# Fitting a minibinder to an Arm DNA-binding domain

A surface that mixes oily side chains with charged ones poses two problems for a binder. Nonpolar groups must be covered closely enough to exclude water, while charged groups must either stay solvated or find a partner. The Arm DNA-binding domain-containing protein from Bacteroidota offers such a surface, formed by strands and a helix rich in lysine, arginine and aromatic residues.

Target sequence: MKTQNCTFGVIFYLKKQKTTAEGKAPIYARVTADGKCTEISVKRSVAVSGWDAKKGLAKGSCEETAGLNRFLARFKAKIIAPTKNWYCREVR

Starting minibinder, 89 residues: SNESEEEESSEESEKKLERGLDMLARLFKKMREKGIKVNPATILLKLLKLIGNGNYDPSAWASVDISPEYREGFIEALREARKEVEAAQ

Predicted starting complex, target first:
Amino acid sequence: MKTQNCTFGVIFYLKKQKTTAEGKAPIYARVTADGKCTEISVKRSVAVSGWDAKKGLAKGSCEETAGLNRFLARFKAKIIAPTKNWYCREVR
Amino acid sequence: SNESEEEESSEESEKKLERGLDMLARLFKKMREKGIKVNPATILLKLLKLIGNGNYDPSAWASVDISPEYREGFIEALREARKEVEAAQ
Repeated sequence: MKTQNCTFGVIFYLKKQKTTAEGKAPIYARVTADGKCTEISVKRSVAVSGWDAKKGLAKGSCEETAGLNRFLARFKAKIIAPTKNWYCREVR
Repeated sequence: SNESEEEESSEESEKKLERGLDMLARLFKKMREKGIKVNPATILLKLLKLIGNGNYDPSAWASVDISPEYREGFIEALREARKEVEAAQ
């Protein structure tokens, strides 16, 4: 059982307490690494009704939603890829 | 100087965020090339906080906690990464 050696993750969520009158909430990323975490705004908002909290992605297939999900995927990749060789290579 | 209304559009905010992530990726690449042996998670989280605040001040980025033996190499990596991002603008 691997105990915390590769606990690195990025999840996206809404700060629902900041929901606007239009029903949009800002998207934040929670980045967890080595038992610590930080949260940052990704500078995008989305309708709460259009968010899949389970997957951490926007629902639907319209062009705006697809663009947002591509941006989120790029955000995650830019964080994970640079550390992959160092973090996930730590076998021993 | 002209003081235009500061309209931080979602496009402008996105560009700043992307620039910060680009600098982060280049920095880690430079650190790896220089053989800097630190857990990148600590540096990653601190720099992500700065990026989220739109803070690209070299002094702030240079202030991340890193072993003294790697300090000079880290500062050089940071300077080079910043130069590369600025050249791409």

All structures and changes in binding described here were computed, and none was measured in the laboratory.

Initially, the binder's first helix ran along the target from Arg44, past Phe75, to Trp86. Its second helix laid Leu44, Leu45 and Leu48 against target residues including Phe8, Val31 and Ile79. Each variant was made from, and compared with, the best design so far, called the working design.

## Leu17Phe/Arg32Leu/Pro40Met

Applied to the starting binder, Leu17Phe/Arg32Leu/Pro40Met was predicted to benefit binding. Binder Leu17 had touched target Val42 and Phe75; phenylalanine also reached Ile40, Lys43 and Phe71, suggesting that the ring filled this largely nonpolar hollow better. Binder Leu32 gave up arginine's hydrogen bond to the target Pro82 backbone, and both it and Met40 lay against target Trp86. The contributions could not be separated, and all three changes entered the working design.

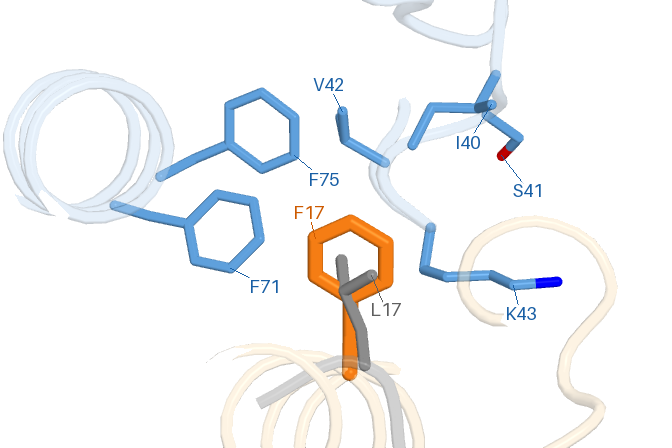
Leu17Phe beside target Ile40, Val42, Phe71 and Phe75, with the old side chain gray, the new one orange and target residues blue. Each close-up shows one of several predicted models, with close polar atoms joined by dashes; only those that persist from model to model count as bonds in the text.

## Ala41Ser/Leu48Met/Ile51Thr

The predicted effect of Ala41Ser/Leu48Met/Ile51Thr was strongly negative. No reliable binding arrangement emerged, so the new contacts were unknown. Binder Ala41 had rested against target Ala33 and Asp34, and Leu48 against target Val31, Ile40 and Ile79, while Ile51 was peripheral. Disturbing these close fits may have been responsible. The variant was discarded.

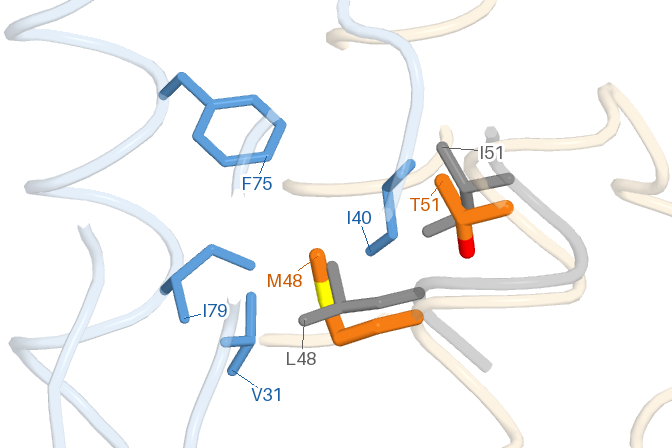
Leu48Met and Ile51Thr with target Val31, Ile40, Phe75 and Ile79.

## Phe17Leu/Met31Lys/Leu32Ser

Phe17Leu/Met31Lys/Leu32Ser greatly weakened modelled binding and was dropped. Restoring leucine at binder position 17 forfeited target Ile40 and Phe71, and binder Leu48 also lost target Ile40. Binder Lys31 still met target Trp86, but Ser32 had no consistent partner. Reduced nonpolar coverage at both ends of the helix was a likely cause.

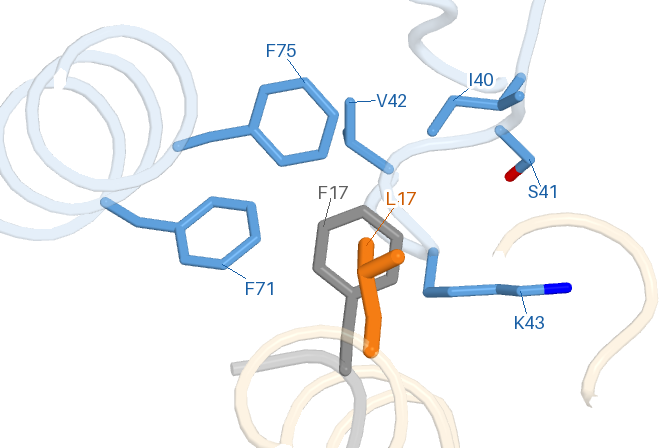
Phe17Leu among target Ile40, Val42, Phe71 and Phe75.

## Glu14Lys/Met40Arg

Glu14Lys/Met40Arg was computed to be roughly neutral for binding. Binder Glu14 had formed salt bridges with target Arg44 and Arg74; lysine lost these and put a positive charge beside Arg44. Binder Arg40 kept methionine's contact with target Trp86 but not Tyr87. The contacts did not explain why these losses were tolerated. The working design stayed unchanged.

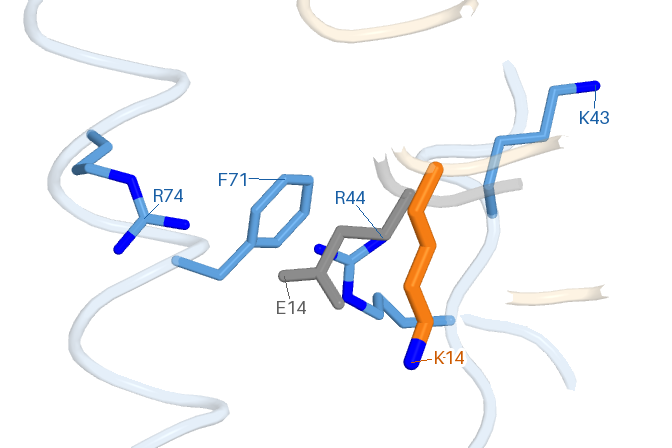
Glu14Lys near target Arg44, Phe71 and Arg74.

## Glu14Met/Leu45Arg

Engineered into the working design, Glu14Met/Leu45Arg loosened predicted binding and was not kept. Binder Met14 also lacked the salt bridges, but their loss had just been tolerated, making position 45 the likelier cause. Binder Leu45 had covered target Val31, Ala33, Lys36, Cys37 and Thr38. Arginine retained only Lys36, a neighbor of like charge.

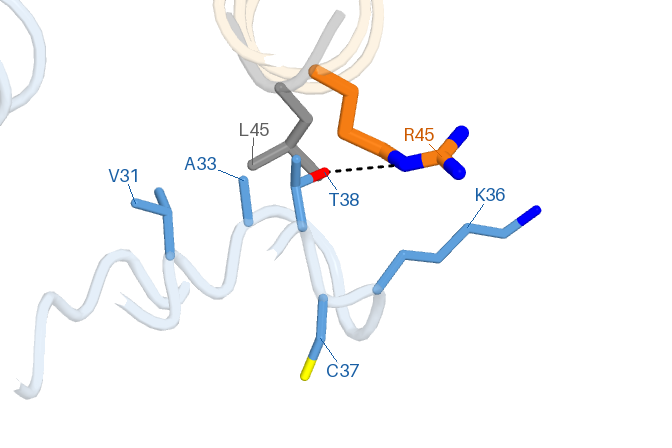
Leu45Arg beside target Val31, Ala33, Lys36, Cys37 and Thr38.

## Glu7Asp/Glu14Lys

Glu7Asp/Glu14Lys was predicted to be beneficial, and both changes were carried forward. Binder position 7, in a loop, had no lasting target contact with either acid. Binder Lys14 again traded salt bridges for a place beside the positive target Arg44. These contacts offered no explanation for the gain.

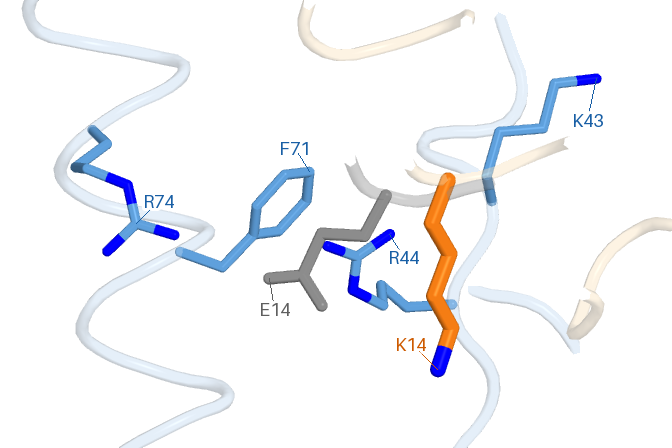
Glu14Lys with target Lys43, Arg44, Phe71 and Arg74.

## Leu32Arg/Met40Arg

The computed effect of Leu32Arg/Met40Arg was about neutral. Binder Leu32 now only grazed target Pro82 and Asn85, and arginine settled against Asn85. Binder Arg40 replaced methionine against target Trp86, an exchange that seemed reasonable because both long side chains can lie along an aromatic ring. Neither change was adopted.

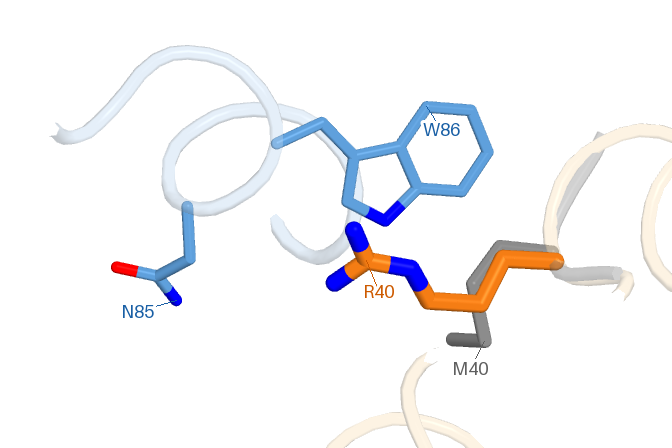
Met40Arg beside target Asn85 and Trp86.

## Lys14Met/Leu44Val

Lys14Met/Leu44Val weakened binding in the prediction and was set aside. Binder Met14 added contacts with target Lys43 and Phe71, although binder Glu18 lost its salt bridge to target Arg44. Binder Leu44 had spanned target Phe8, Ile79 and Trp86, whereas valine reached only Trp86. The shorter side chain probably left this nonpolar patch underfilled.

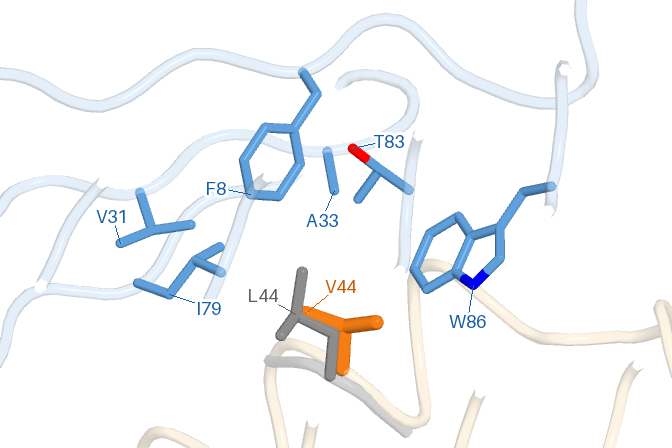
Leu44Val facing target Phe8, Ile79 and Trp86.

## Met40Ile/Leu48His

Met40Ile/Leu48His was computed to be highly unfavorable and was rejected. Binder His48 left leucine's partners, target Val31 and Ile79, and hydrogen-bonded to the target Ser41 backbone. The binder shifted: its Ile40 gained target Phe8 and Tyr87, but its Phe17, Ala41 and Leu44 each lost contacts. A polar ring in a nonpolar seat may have displaced the helix, showing how new contacts can accompany a poorer overall fit.

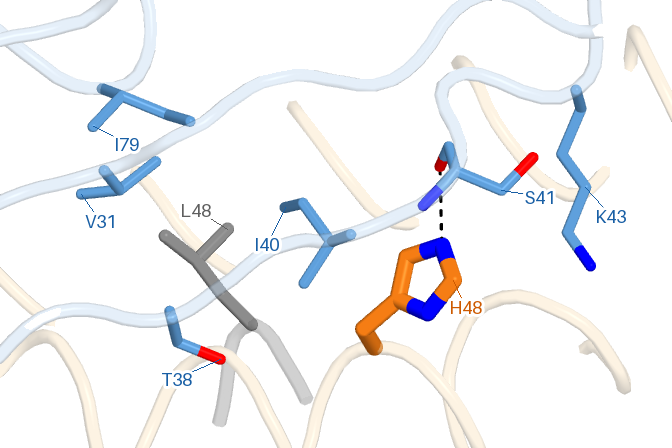
Leu48His with target Val31, Ile40, Ser41 and Ile79.

## Phe17Trp/Leu48Lys

Introducing Phe17Trp/Leu48Lys sharply loosened predicted binding, leaving no dependable model of the complex. Binder Phe17 and Leu48 had occupied neighboring nonpolar sites sharing target Ile40. Tryptophan may have been too bulky for the first, and lysine would have brought charge into the second. Either could have sufficed, and neither was kept.

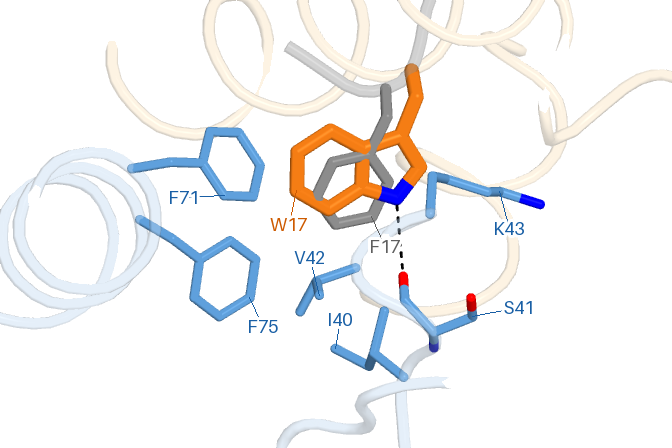
Phe17Trp beside target Ile40, Val42, Phe71 and Phe75.

## Lys14Ser/Met40Asn

Applied to the working design, Lys14Ser/Met40Asn was predicted to be detrimental and went no further. Binder Ser14 replaced a like-charge encounter with a hydrogen bond to target Arg44, but binder Glu18 lost its salt bridge there. Binder Asn40 only brushed target Trp86, perhaps being too short and polar to cover the ring as methionine had.

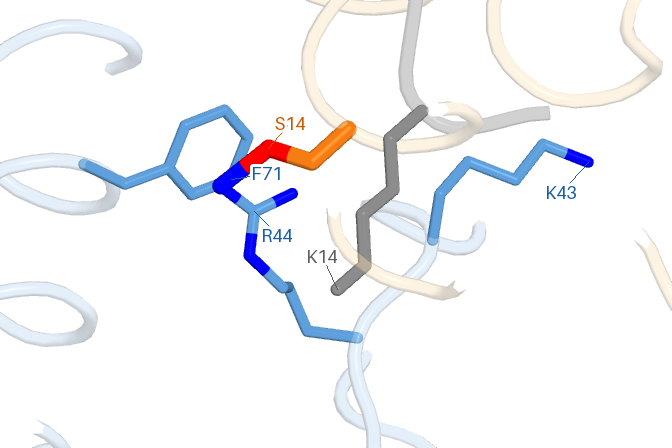
Lys14Ser near target Lys43, Arg44 and Phe71.

## Lys14Thr/Leu48Asn

The modelled effect of Lys14Thr/Leu48Asn was severely negative, and no convincing complex formed. Threonine shortened the binder side chain beside target Arg44, while asparagine put an amide where leucine had met target Val31, Ile40 and Ile79. The repeated losses with replacements of binder Leu48 pointed to that position, although it was never changed alone. The variant was discarded.

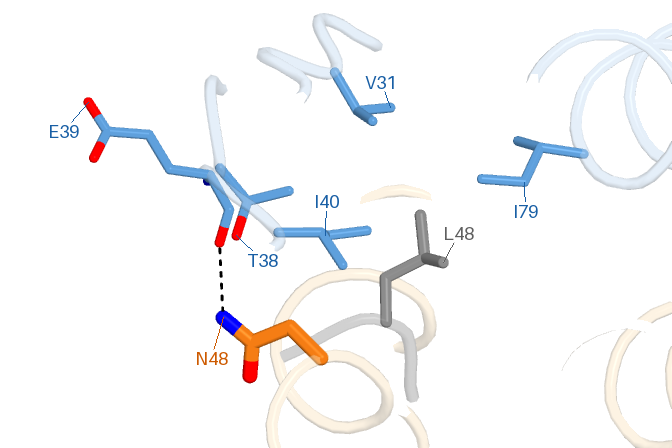
Leu48Asn facing target Val31, Ile40 and Ile79.

## Ala25Val/Met40Arg

Ala25Val/Met40Arg strengthened predicted binding and became the working design. Binder Ala25 had scarcely reached target Lys78; valine made fuller contact, plausibly using the lysine's hydrocarbon stem. Binder Arg40 stayed against target Trp86. Elsewhere, binder Ser9 gained a hydrogen bond to target Ser45, and binder Leu44 lost target Ile79. Met40Arg had appeared in two neutral variants, so valine was the likelier contributor, though this was not isolated.

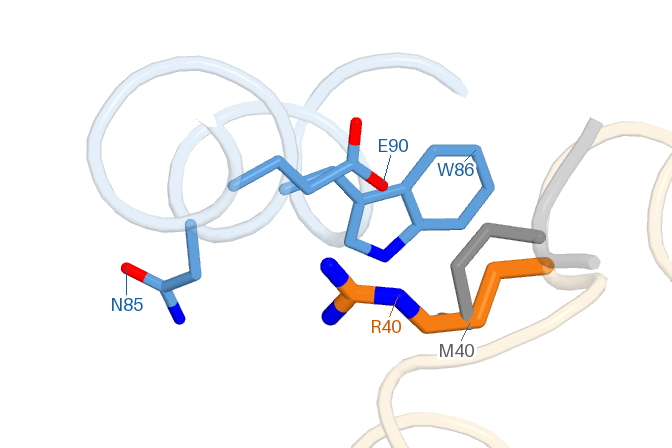
Met40Arg with target Asn85, Trp86 and Glu90.

## Leu32Arg/Leu78Ala

Leu32Arg/Leu78Ala was computed to be unfavorable and was not retained. Binder position 32 moved from target Asn85 to the like-charged Arg89, and binder Glu18 lost its salt bridge with target Arg74. Binder Leu78, in the fourth helix, had no regular target contact, but truncating it could have loosened the binder's own fold. Arg32 had been tolerated earlier, so repulsion was at most a partial explanation.

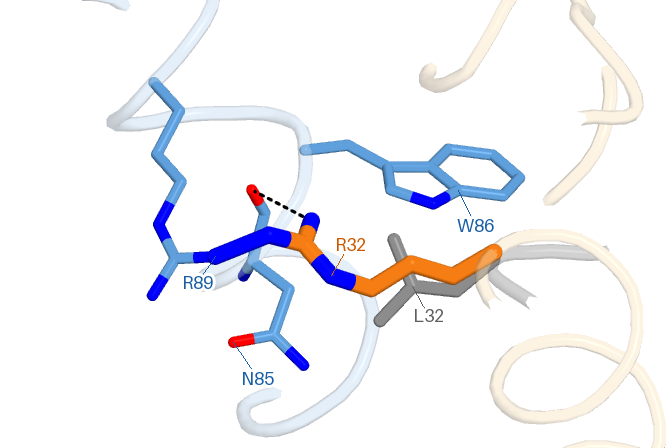
Leu32Arg near target Asn85, Trp86 and Arg89.

## Glu3Asn/Ser9Glu/Asp22Asn

Engineered into the working design, Glu3Asn/Ser9Glu/Asp22Asn roughly preserved predicted binding. Binder Glu9 kept serine's hydrogen bonding to target Ser45 and extended along Lys43 and Arg44. Binder Asn22 gained a hydrogen bond to target Lys78, while position 3 stayed uninvolved. Such polar contacts compete with water, which may explain the lack of gain. The changes were not adopted.

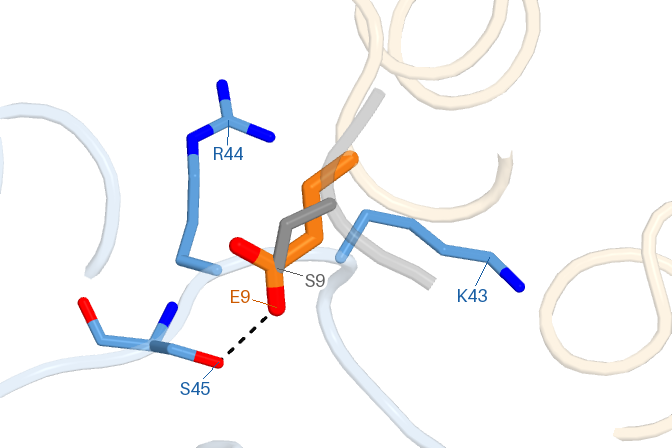
Ser9Glu beside target Lys43, Arg44 and Ser45.

## Glu3Asn/Leu32Arg/Ala88Leu

Glu3Asn/Leu32Arg/Ala88Leu was predicted to be highly detrimental, gave no trustworthy complex and was dropped. Of the binder residues replaced, only Leu32 had consistently touched the target, at Asn85. Both Glu3Asn and Leu32Arg had occurred in neutral variants, and Ala88 lay near the binder's C-terminus, so the contacts did not account for the loss.

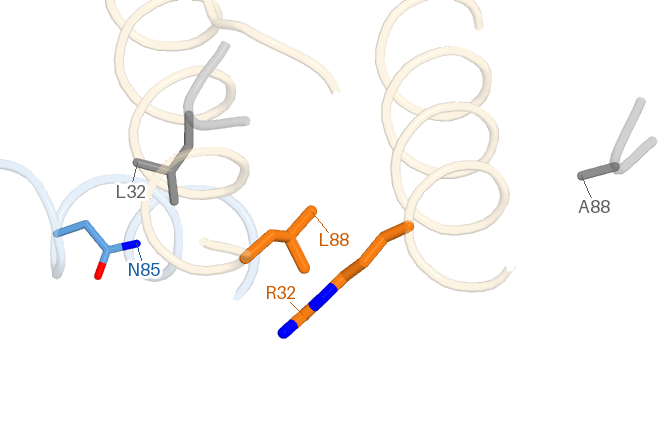
Leu32Arg and Ala88Leu with target Asn85, the variant superimposed on the earlier design's pose.

## Lys14Leu/Phe28Tyr/Lys49Met

The predicted effect of Lys14Leu/Phe28Tyr/Lys49Met was strongly negative, and the working design stood. Binder Leu14 gained target Lys43 and Phe71, but neighboring binder Phe17 lost target Val42 and Lys43. Binder Tyr28 kept target Pro82 while losing Trp86, and binder Met49 could not reproduce lysine's hydrogen bond to the target Glu39 backbone. These scattered losses may have added together.

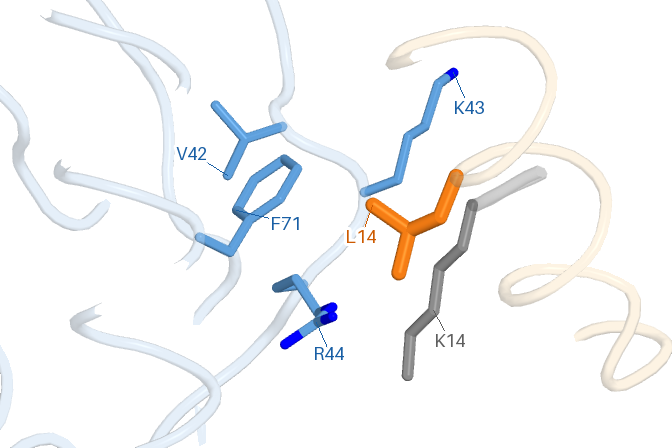
Lys14Leu among target Val42, Lys43, Arg44 and Phe71.

## Glu8Tyr/Glu18Tyr

Glu8Tyr/Glu18Tyr greatly weakened computed binding and was rejected. Binder Tyr8 exchanged a hydrogen bond with target Ser41 for one with Ser45, which binder Ser9 then lost. Binder Tyr18 still touched target Phe71 but lacked glutamate's salt bridges to Arg44 and Arg74. Removing two acids from beside this basic surface was a plausible cause.

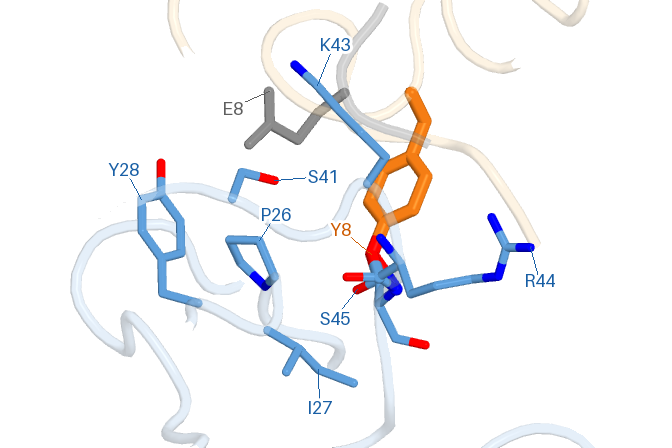
Glu8Tyr with target Ser41, Lys43, Arg44 and Ser45.

## Lys37Asn/Leu44Ala

Lys37Asn/Leu44Ala was predicted to be unfavorable and was not kept. Binder position 37, a loop residue previously without a partner, gained a backbone hydrogen bond to target Tyr87. Binder Ala44 retained target Phe8 but lost Trp86, and binder Phe28 lost target Pro82. As with valine, a smaller residue at binder position 44 probably left space unfilled.

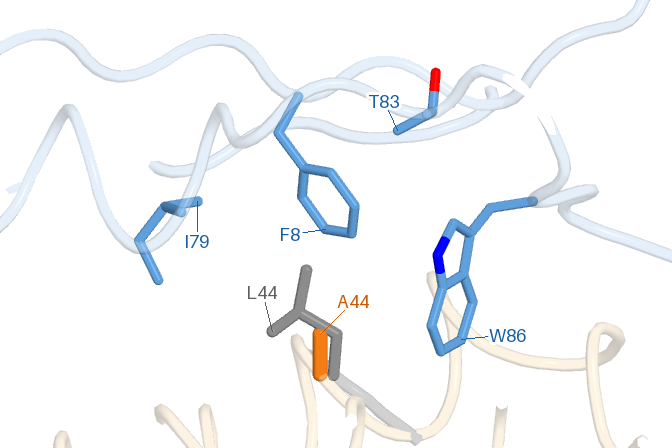
Leu44Ala facing target Phe8, Ile79 and Trp86.

## The resulting design

The best design carried Glu7Asp/Glu14Lys/Leu17Phe/Ala25Val/Arg32Leu/Pro40Arg. It was predicted to bind far better than the starting binder, with a confidently modelled interface.

Final sequence: SNESEEDESSEESKKKFERGLDMLVRLFKKMLEKGIKVNRATILLKLLKLIGNGNYDPSAWASVDISPEYREGFIEALREARKEVEAAQ

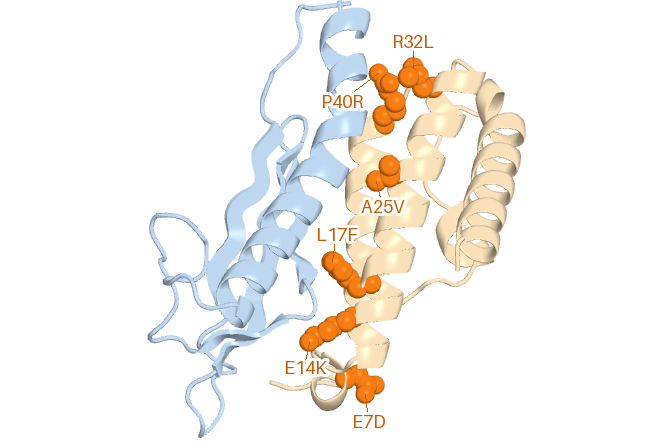
The whole final complex, with the target pale blue, the binder pale orange and side chains that differ from the start as orange spheres.

## What this target asks of a binder

The predictions favored a closely fitted nonpolar center, although every inference rested on combined changes. On the binder's first helix, this meant phenylalanine at 17 for target Ile40, Val42, Phe71 and Phe75, valine at 25 for target Lys78, and phenylalanine at 28 for target Pro82 and Trp86. On the second, it meant leucine at 44 for target Phe8 and Trp86, at 45 for target Val31 and Ala33, and at 48 for target Val31, Ile40 and Ile79. A long side chain at binder position 40, methionine or arginine, suited target Trp86.

Around this center, the predictions favored keeping binder Glu18 opposite target Arg44 and Arg74, with binder Glu8 and Lys49 hydrogen-bonding to the target's strands. Lysine served at binder position 14 despite its charge. The predictions discouraged shortening binder Leu44, charging position 45, replacing Leu48 or resizing Phe17, and extra peripheral contacts did not make up for disturbing that center.